Editing a minibinder against a ferritin/DPS domain protein

Target, a ferritin/DPS domain-containing protein from Mycoplasmatota: MNKLNYLYTLQASLSVLSLKIKNAHWHLQGETFFEVHEELDKLHEEVSSFTDEVAEKLVMFDMLALGSYQEVLKQSLVSEVEAKHWSVKEVSTTFAHDLKVVLDFIGTLENIDFRVQPVLDEIVLMLHKKVWMFSKLSK

Starting binder, 87 residues: GEEPELTPEHSERMPVLFKLAMKYAEEYFEAYKAGDEEGEAEVLRNLMAEFKELVGEDENDAYYERLGKRALDAQAAAEELQEAQQQ

Backbone model:
Amino acid sequence: MNKLNYLYTLQASLSVLSLKIKNAHWHLQGETFFEVHEELDKLHEEVSSFTDEVAEKLVMFDMLALGSYQEVLKQSLVSEVEAKHWSVKEVSTTFAHDLKVVLDFIGTLENIDFRVQPVLDEIVLMLHKKVWMFSKLSK
Amino acid sequence: GEEPELTPEHSERMPVLFKLAMKYAEEYFEAYKAGDEEGEAEVLRNLMAEFKELVGEDENDAYYERLGKRALDAQAAAEELQEAQQQ
């Protein structure tokens, strides 16, 4: 197993998630629109920032980060979705699930390079908090 | 979508699935490199058989199989890319 291959998986998954968040952000309908619309924007900002950090970590190890949509789609744990209208319940269910997929993937990793671990710790903190927050939207 | 609701059972199953995807990754990659679609399918069947033995059958097993395949494919594609960059 390549000791850094999980960074590709993580970059890809966060990249697909980034566009998916915007899809929901642009096409949200229903009650609590203003609050949820804003929370999706905040989530996108954090996910995009961590995507950049993961990609740069690959480059720090003299690897090429993923650079095309085809490469991203091949390696993502998060599935894309076509444009559609989103209800708040769909936002809650979809993103709580997708964030949990990424979180649980990170949780299964072993023998993480110490130079990578701090970035993963920060991502884990963000994911765990957001899973909780988005799970509450459908309650 | 196709995503199951987050329940305690679902939360417990996902880490097991990813651990198994890591366990089967090398065998899957060899089939993937060879273009051996039946070999890939056999690895996935073995993964899912072990998964069900560890956590029991579930109404969402079709979903877990799709996620498992996605994880295997992602790892294989990542390893293929890594090998190409190191040549």

The binder lay across a site made of helices and loops. Its opening loop and helix 1 followed the target from A96 to E110, with binder F18 among target L77, V101, D104, F105 and T108. Helix 3 ran from target H97 past Q75 to N5, Y8 and L64. All structures and outcomes described here came from computation, and none was measured.

E59P+A74R was predicted to weaken binding greatly. Binder A74 had rested against target Q75, while E59 had no lasting contact. The mutant could not be placed reliably, so arginine may have crowded the interface, or proline may have distorted a binder loop. The starting sequence remained the working design.

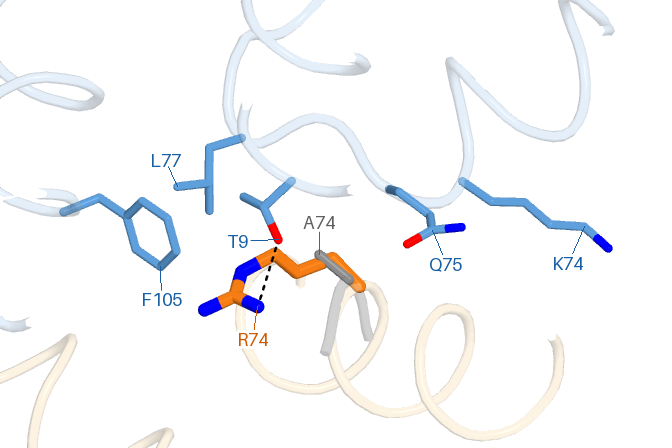
Binder A74R is shown near target K74, Q75 and L77, with the old side chain gray, the new one orange and target residues blue. Dashes in these pictures mark polar contacts in a single prediction; the text goes by what most predictions agree on, which may be fewer bonds.

S11R+K19E+Q85E was computed to be unfavorable. Reversing the charge at binder position 19 removed a salt bridge to target E110, a plausible cost. Binder R11 gained contact with target K100, and E85 kept the glutamine's hydrogen bonds to target Y8 and the L64 backbone.

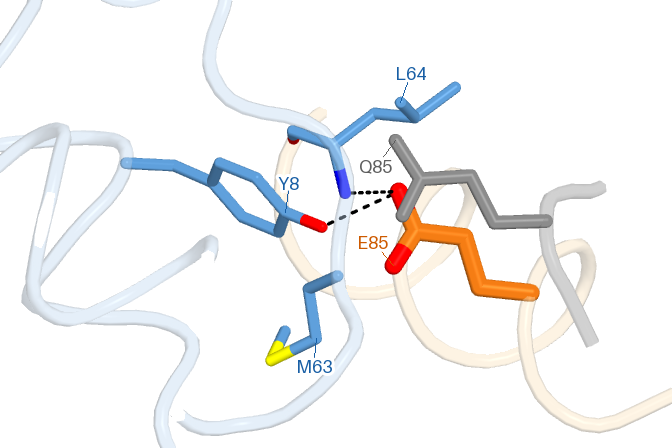
Binder Q85E is shown with target Y8, M63 and L64.

E2R+R70I+A78G+E79G was predicted to be tolerated, with no real gain, and was not kept. Binder R70 had lain along target S76, L77 and S79, whereas isoleucine reached only L77. Binder G78 largely let go of target N5, Y8 and Q75. New hydrogen bonds from the binder's own Q75 to target N5 may have compensated.

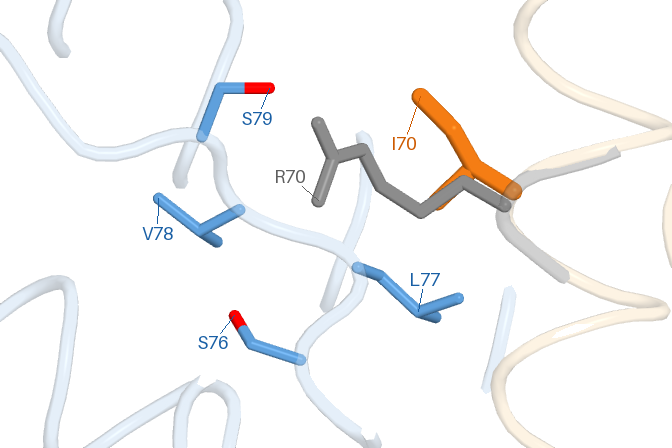
Binder R70I is shown beside target S76, L77 and S79.

E5P+M22R+Y32R was predicted to strengthen binding and became the working design. Binder M22 had leaned on target T108 and L109. Arginine still met T108 and added hydrogen bonds to its side chain and backbone, suggesting that a long donor suited this helix end. Neither other edited residue held a contact, but their share could not be separated. Binder E79 and Q82 also gained hydrogen bonds to target N5 and Y8, respectively.

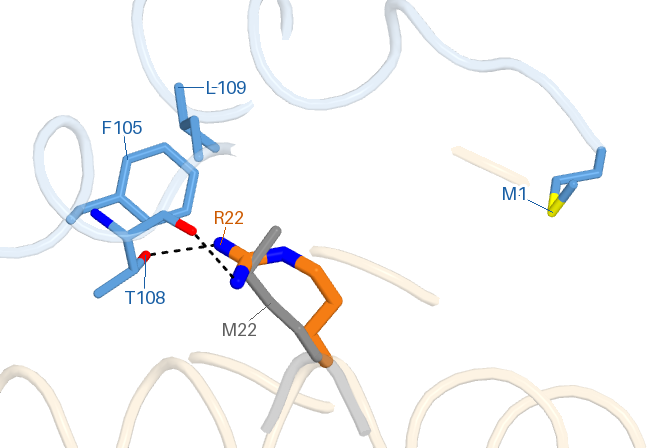
Binder M22R is shown with target F105, T108 and L109.

L6D+F18L+Q82E was inferior by the score. Aspartate at binder position 6 gave up the leucine's packing against target A96, H97 and K100, and binder L18 retained only target D104. Binder E82 traded target Y8 for hydrogen bonds to L4 and N5, apparently too little to repay the lost nonpolar contact.

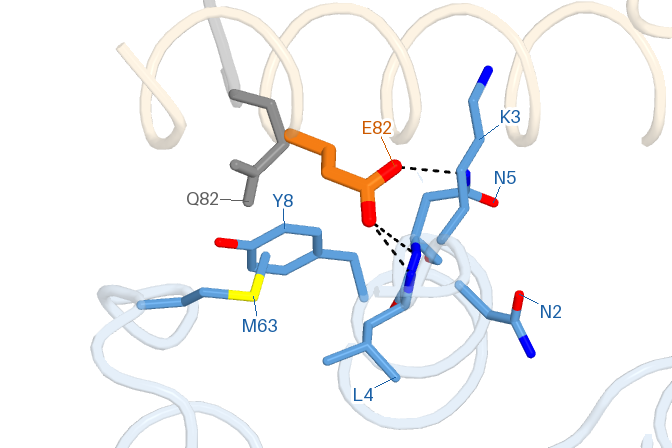
Binder Q82E is shown among target L4, N5, Y8 and M63.

Y63T+Q85E was predicted to be very damaging. Binder Y63 had both packed against and hydrogen-bonded to target H97, which the short threonine no longer reached. Binder E85 only grazed target Y8 and L64. Since that same edit had kept its hydrogen bonds earlier, their loss here may have reflected a wider shift.

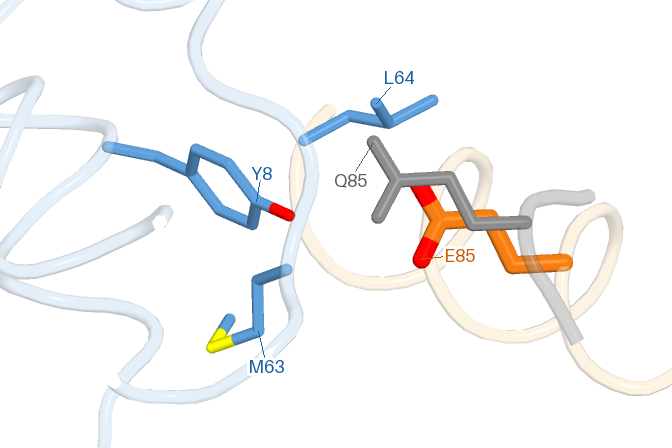
Binder Q85E is shown beside target Y8, M63 and L64.

For F18V+R22H+R70I, binding was predicted to weaken sharply. No dependable pose emerged, leaving the new contacts unknown. Each edit shortened a side chain that had touched the target. R70I had appeared in a tolerated mutant, so suspicion fell more on losing the binder's F18 ring or R22's hydrogen bonds to target T108.

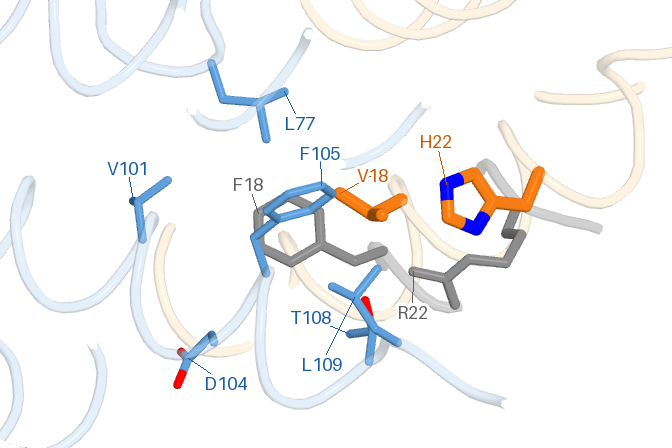
Binder F18V+R22H is shown with target L77, F105 and T108.

L6K+F18D+A78L was computed to be highly unfavorable, and its placement was uncertain. Charges replaced two hydrophobic binder contacts, and aspartate at position 18 would probably have been partly buried near the acidic target D104. Leucine may also have been too large where binder A78 had met target N5 and Y8.

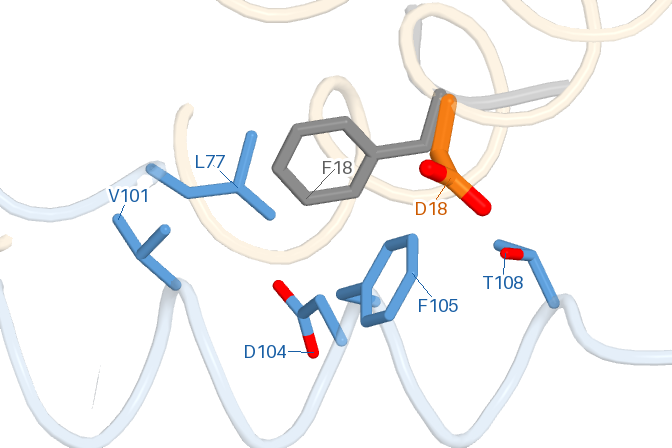
Binder F18D is laid onto the earlier design's pose, near target V101, D104 and F105.

M14V+F18L+A74Q was far inferior by the score. Binder V14 lost target V101, and L18 kept target D104 and F105 but lost L77, V101 and T108. Binder Q74 found a hydrogen bond to target T9, while Q82 lost its bond to target Y8. Thinner packing under helix 1 was a likely contributor.

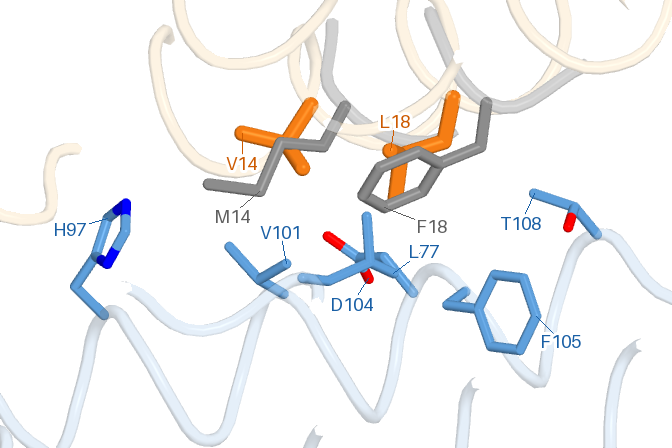
Binder M14V+F18L is shown with target L77, V101, D104 and F105.

S11Y+E79F+Q82L+Q85S was predicted to be very harmful. Binder E79, Q82 and Q85 had together hydrogen-bonded to target N5, Y8 and the L64 backbone, and their replacements scarcely reached the target. Phenylalanine and leucine lacked polar side chains, and serine was probably too short. Binder Y11 gained contact with target K100 without rescuing the mutant.

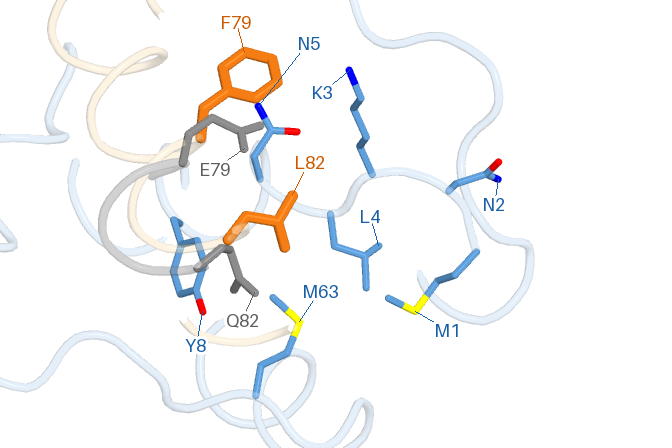
Binder E79F+Q82L is shown near target N5, Y8 and M63.

Y63I+A74Q+Q82I was predicted to weaken binding severely. Binder position 63 again lost target H97, and L6 again slipped from target A96 and K100, hinting that the tyrosine helped seat the opening loop. Binder I82 touched target Y8 without the former hydrogen bond. The bond from binder Q74 to target T9 evidently did not offset these losses.

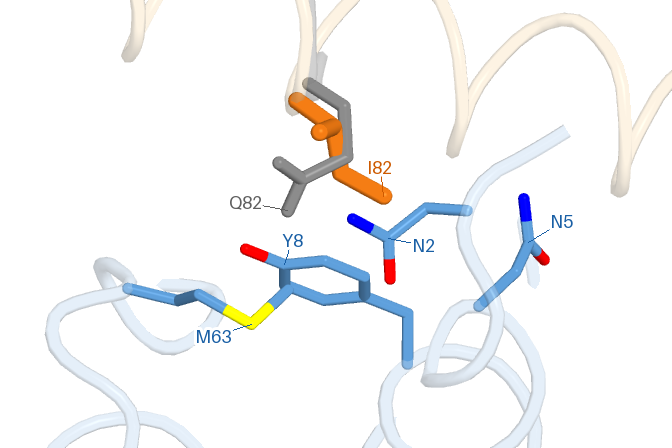
Binder Q82I is shown with target N2, Y8 and M63.

F18L+R22L+L47M+Q82E was computed to be unfavorable. Binder L18 again covered less of the target than phenylalanine had, and L22 touched target T108 without arginine's hydrogen bonds. Either loss could have mattered. Binder E82 exchanged target Y8 for the L4 backbone, while M47 lay off the interface in helix 2.

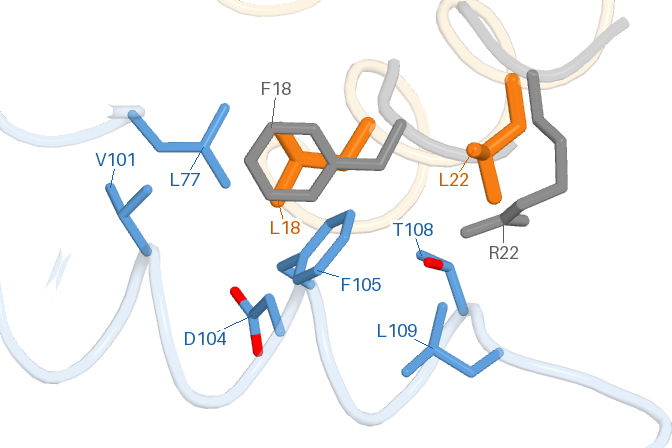
Binder F18L+R22L is shown with target D104, F105 and T108.

By the score, F18Y+R70E+E79N was markedly inferior. Binder Y18 kept only target V101, perhaps because its added hydroxyl fitted poorly in a largely nonpolar patch. Binder E70 withdrew from the target loop around L77, while N79 preserved the hydrogen bond to target N5.

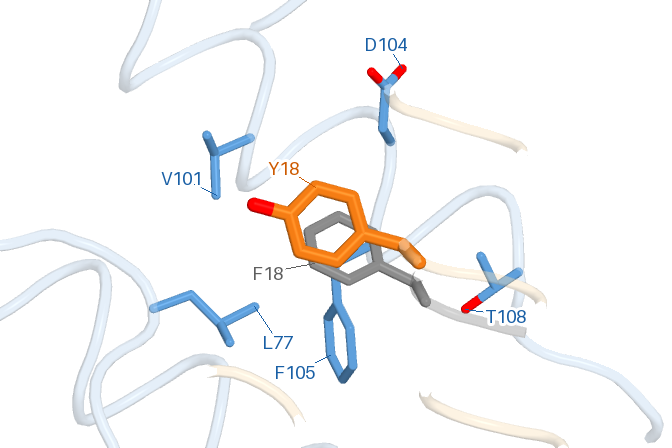
Binder F18Y is shown among target L77, V101, F105 and T108.

E3L+P15Q was predicted to be advantageous, and both edits entered the working design. Binder E3 had sat against target H97, close to the like charge of D98. Leucine kept the H97 contact and presumably relieved the repulsion. Binder position 15 moved from target D104 to T108, and removing proline may have steadied helix 1. Either edit could have supplied the gain, which came although binder F18 lost target V101.

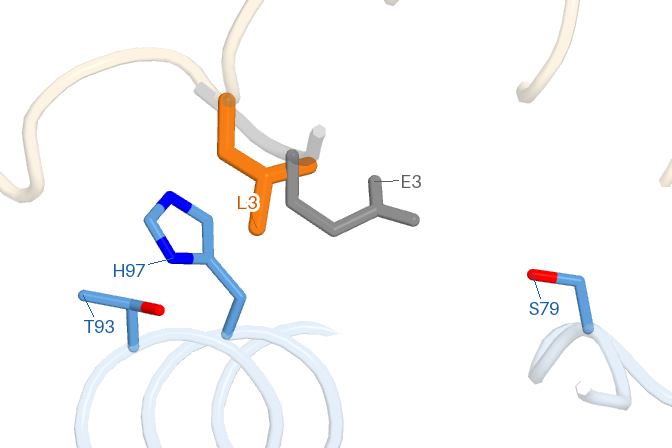
Binder E3L is shown with target S79, T93 and H97.

A71K+A77L+A78I+E79M was predicted to be severely damaging. Binder A77 and A78 had sat close against target Q75 and its surroundings, and E79 had hydrogen-bonded to target N2 and N5. Larger side chains may have pushed helix 3 away, though there was no trustworthy pose to confirm it.

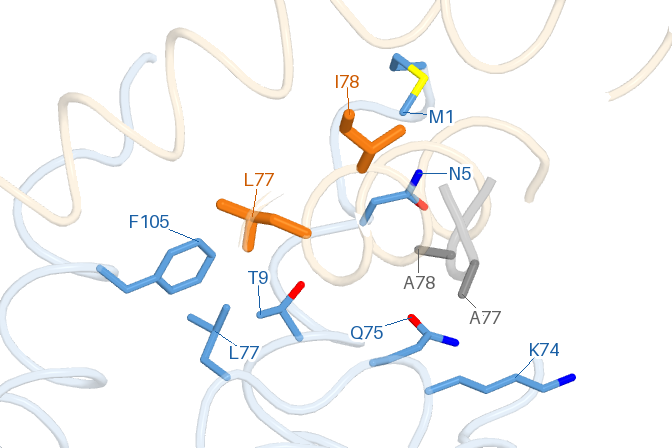
Binder A77L+A78I is laid onto the earlier design's pose, near target N5, K74 and Q75.

H10F+N46K+L67Q+D73E was predicted to be helpful and was carried forward. Binder H10 had made no stable contact, whereas phenylalanine settled against target H97 and K100, whose ring and long aliphatic chain could suit an aromatic partner. The other edited positions touched the target faintly or not at all, making H10F the likeliest contributor, though it was never tested alone. Binder S11 and Q15 also gained hydrogen bonds to target D104.

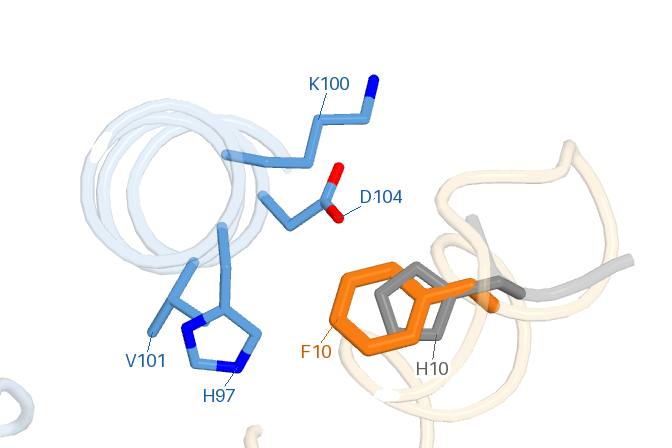
Binder H10F is shown with target H97, K100, V101 and D104.

The best design carried E3L+E5P+H10F+P15Q+M22R+Y32R+N46K+L67Q+D73E. It was far superior to the start by the score, and its interface was predicted with confidence.

Final binder: GELPPLTPEFSERMQVLFKLARKYAEEYFEARKAGDEEGEAEVLRKLMAEFKELVGEDENDAYYERQGKRALEAQAAAEELQEAQQQ

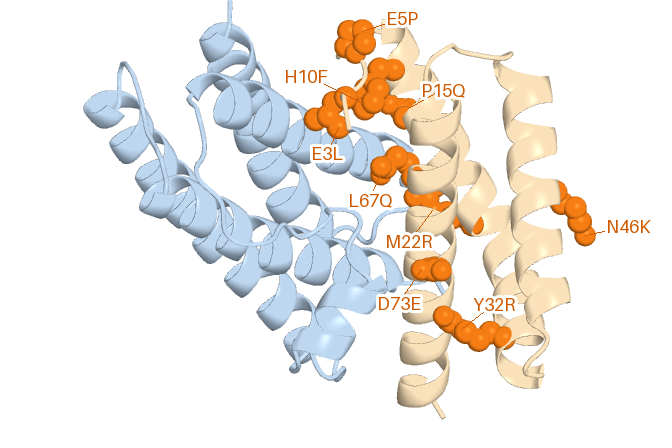
The final complex is shown with the target pale blue, the binder pale orange and side chains that differ from the start as orange spheres.

Although edits always came in groups, the predictions favored a consistent pattern. Binder F18 covered the target patch around L77 and F105, and Y63 held target H97. Every mutant replacing either fared worse. Hydrophobic binder residues at 3, 6 and 10 suited the surface around target H97 and K100. Hydrogen-bonding side chains were favored around this core: binder S11 and Q15 for target D104, R22 for target T108, and Q82 and Q85 for target N5, Y8 and the L64 backbone. The predictions argued against acidic residues at binder positions 3, 6, 18 and 19, against added bulk at 74, 77 and 78, and against stripping the long polar side chains from the end of helix 3.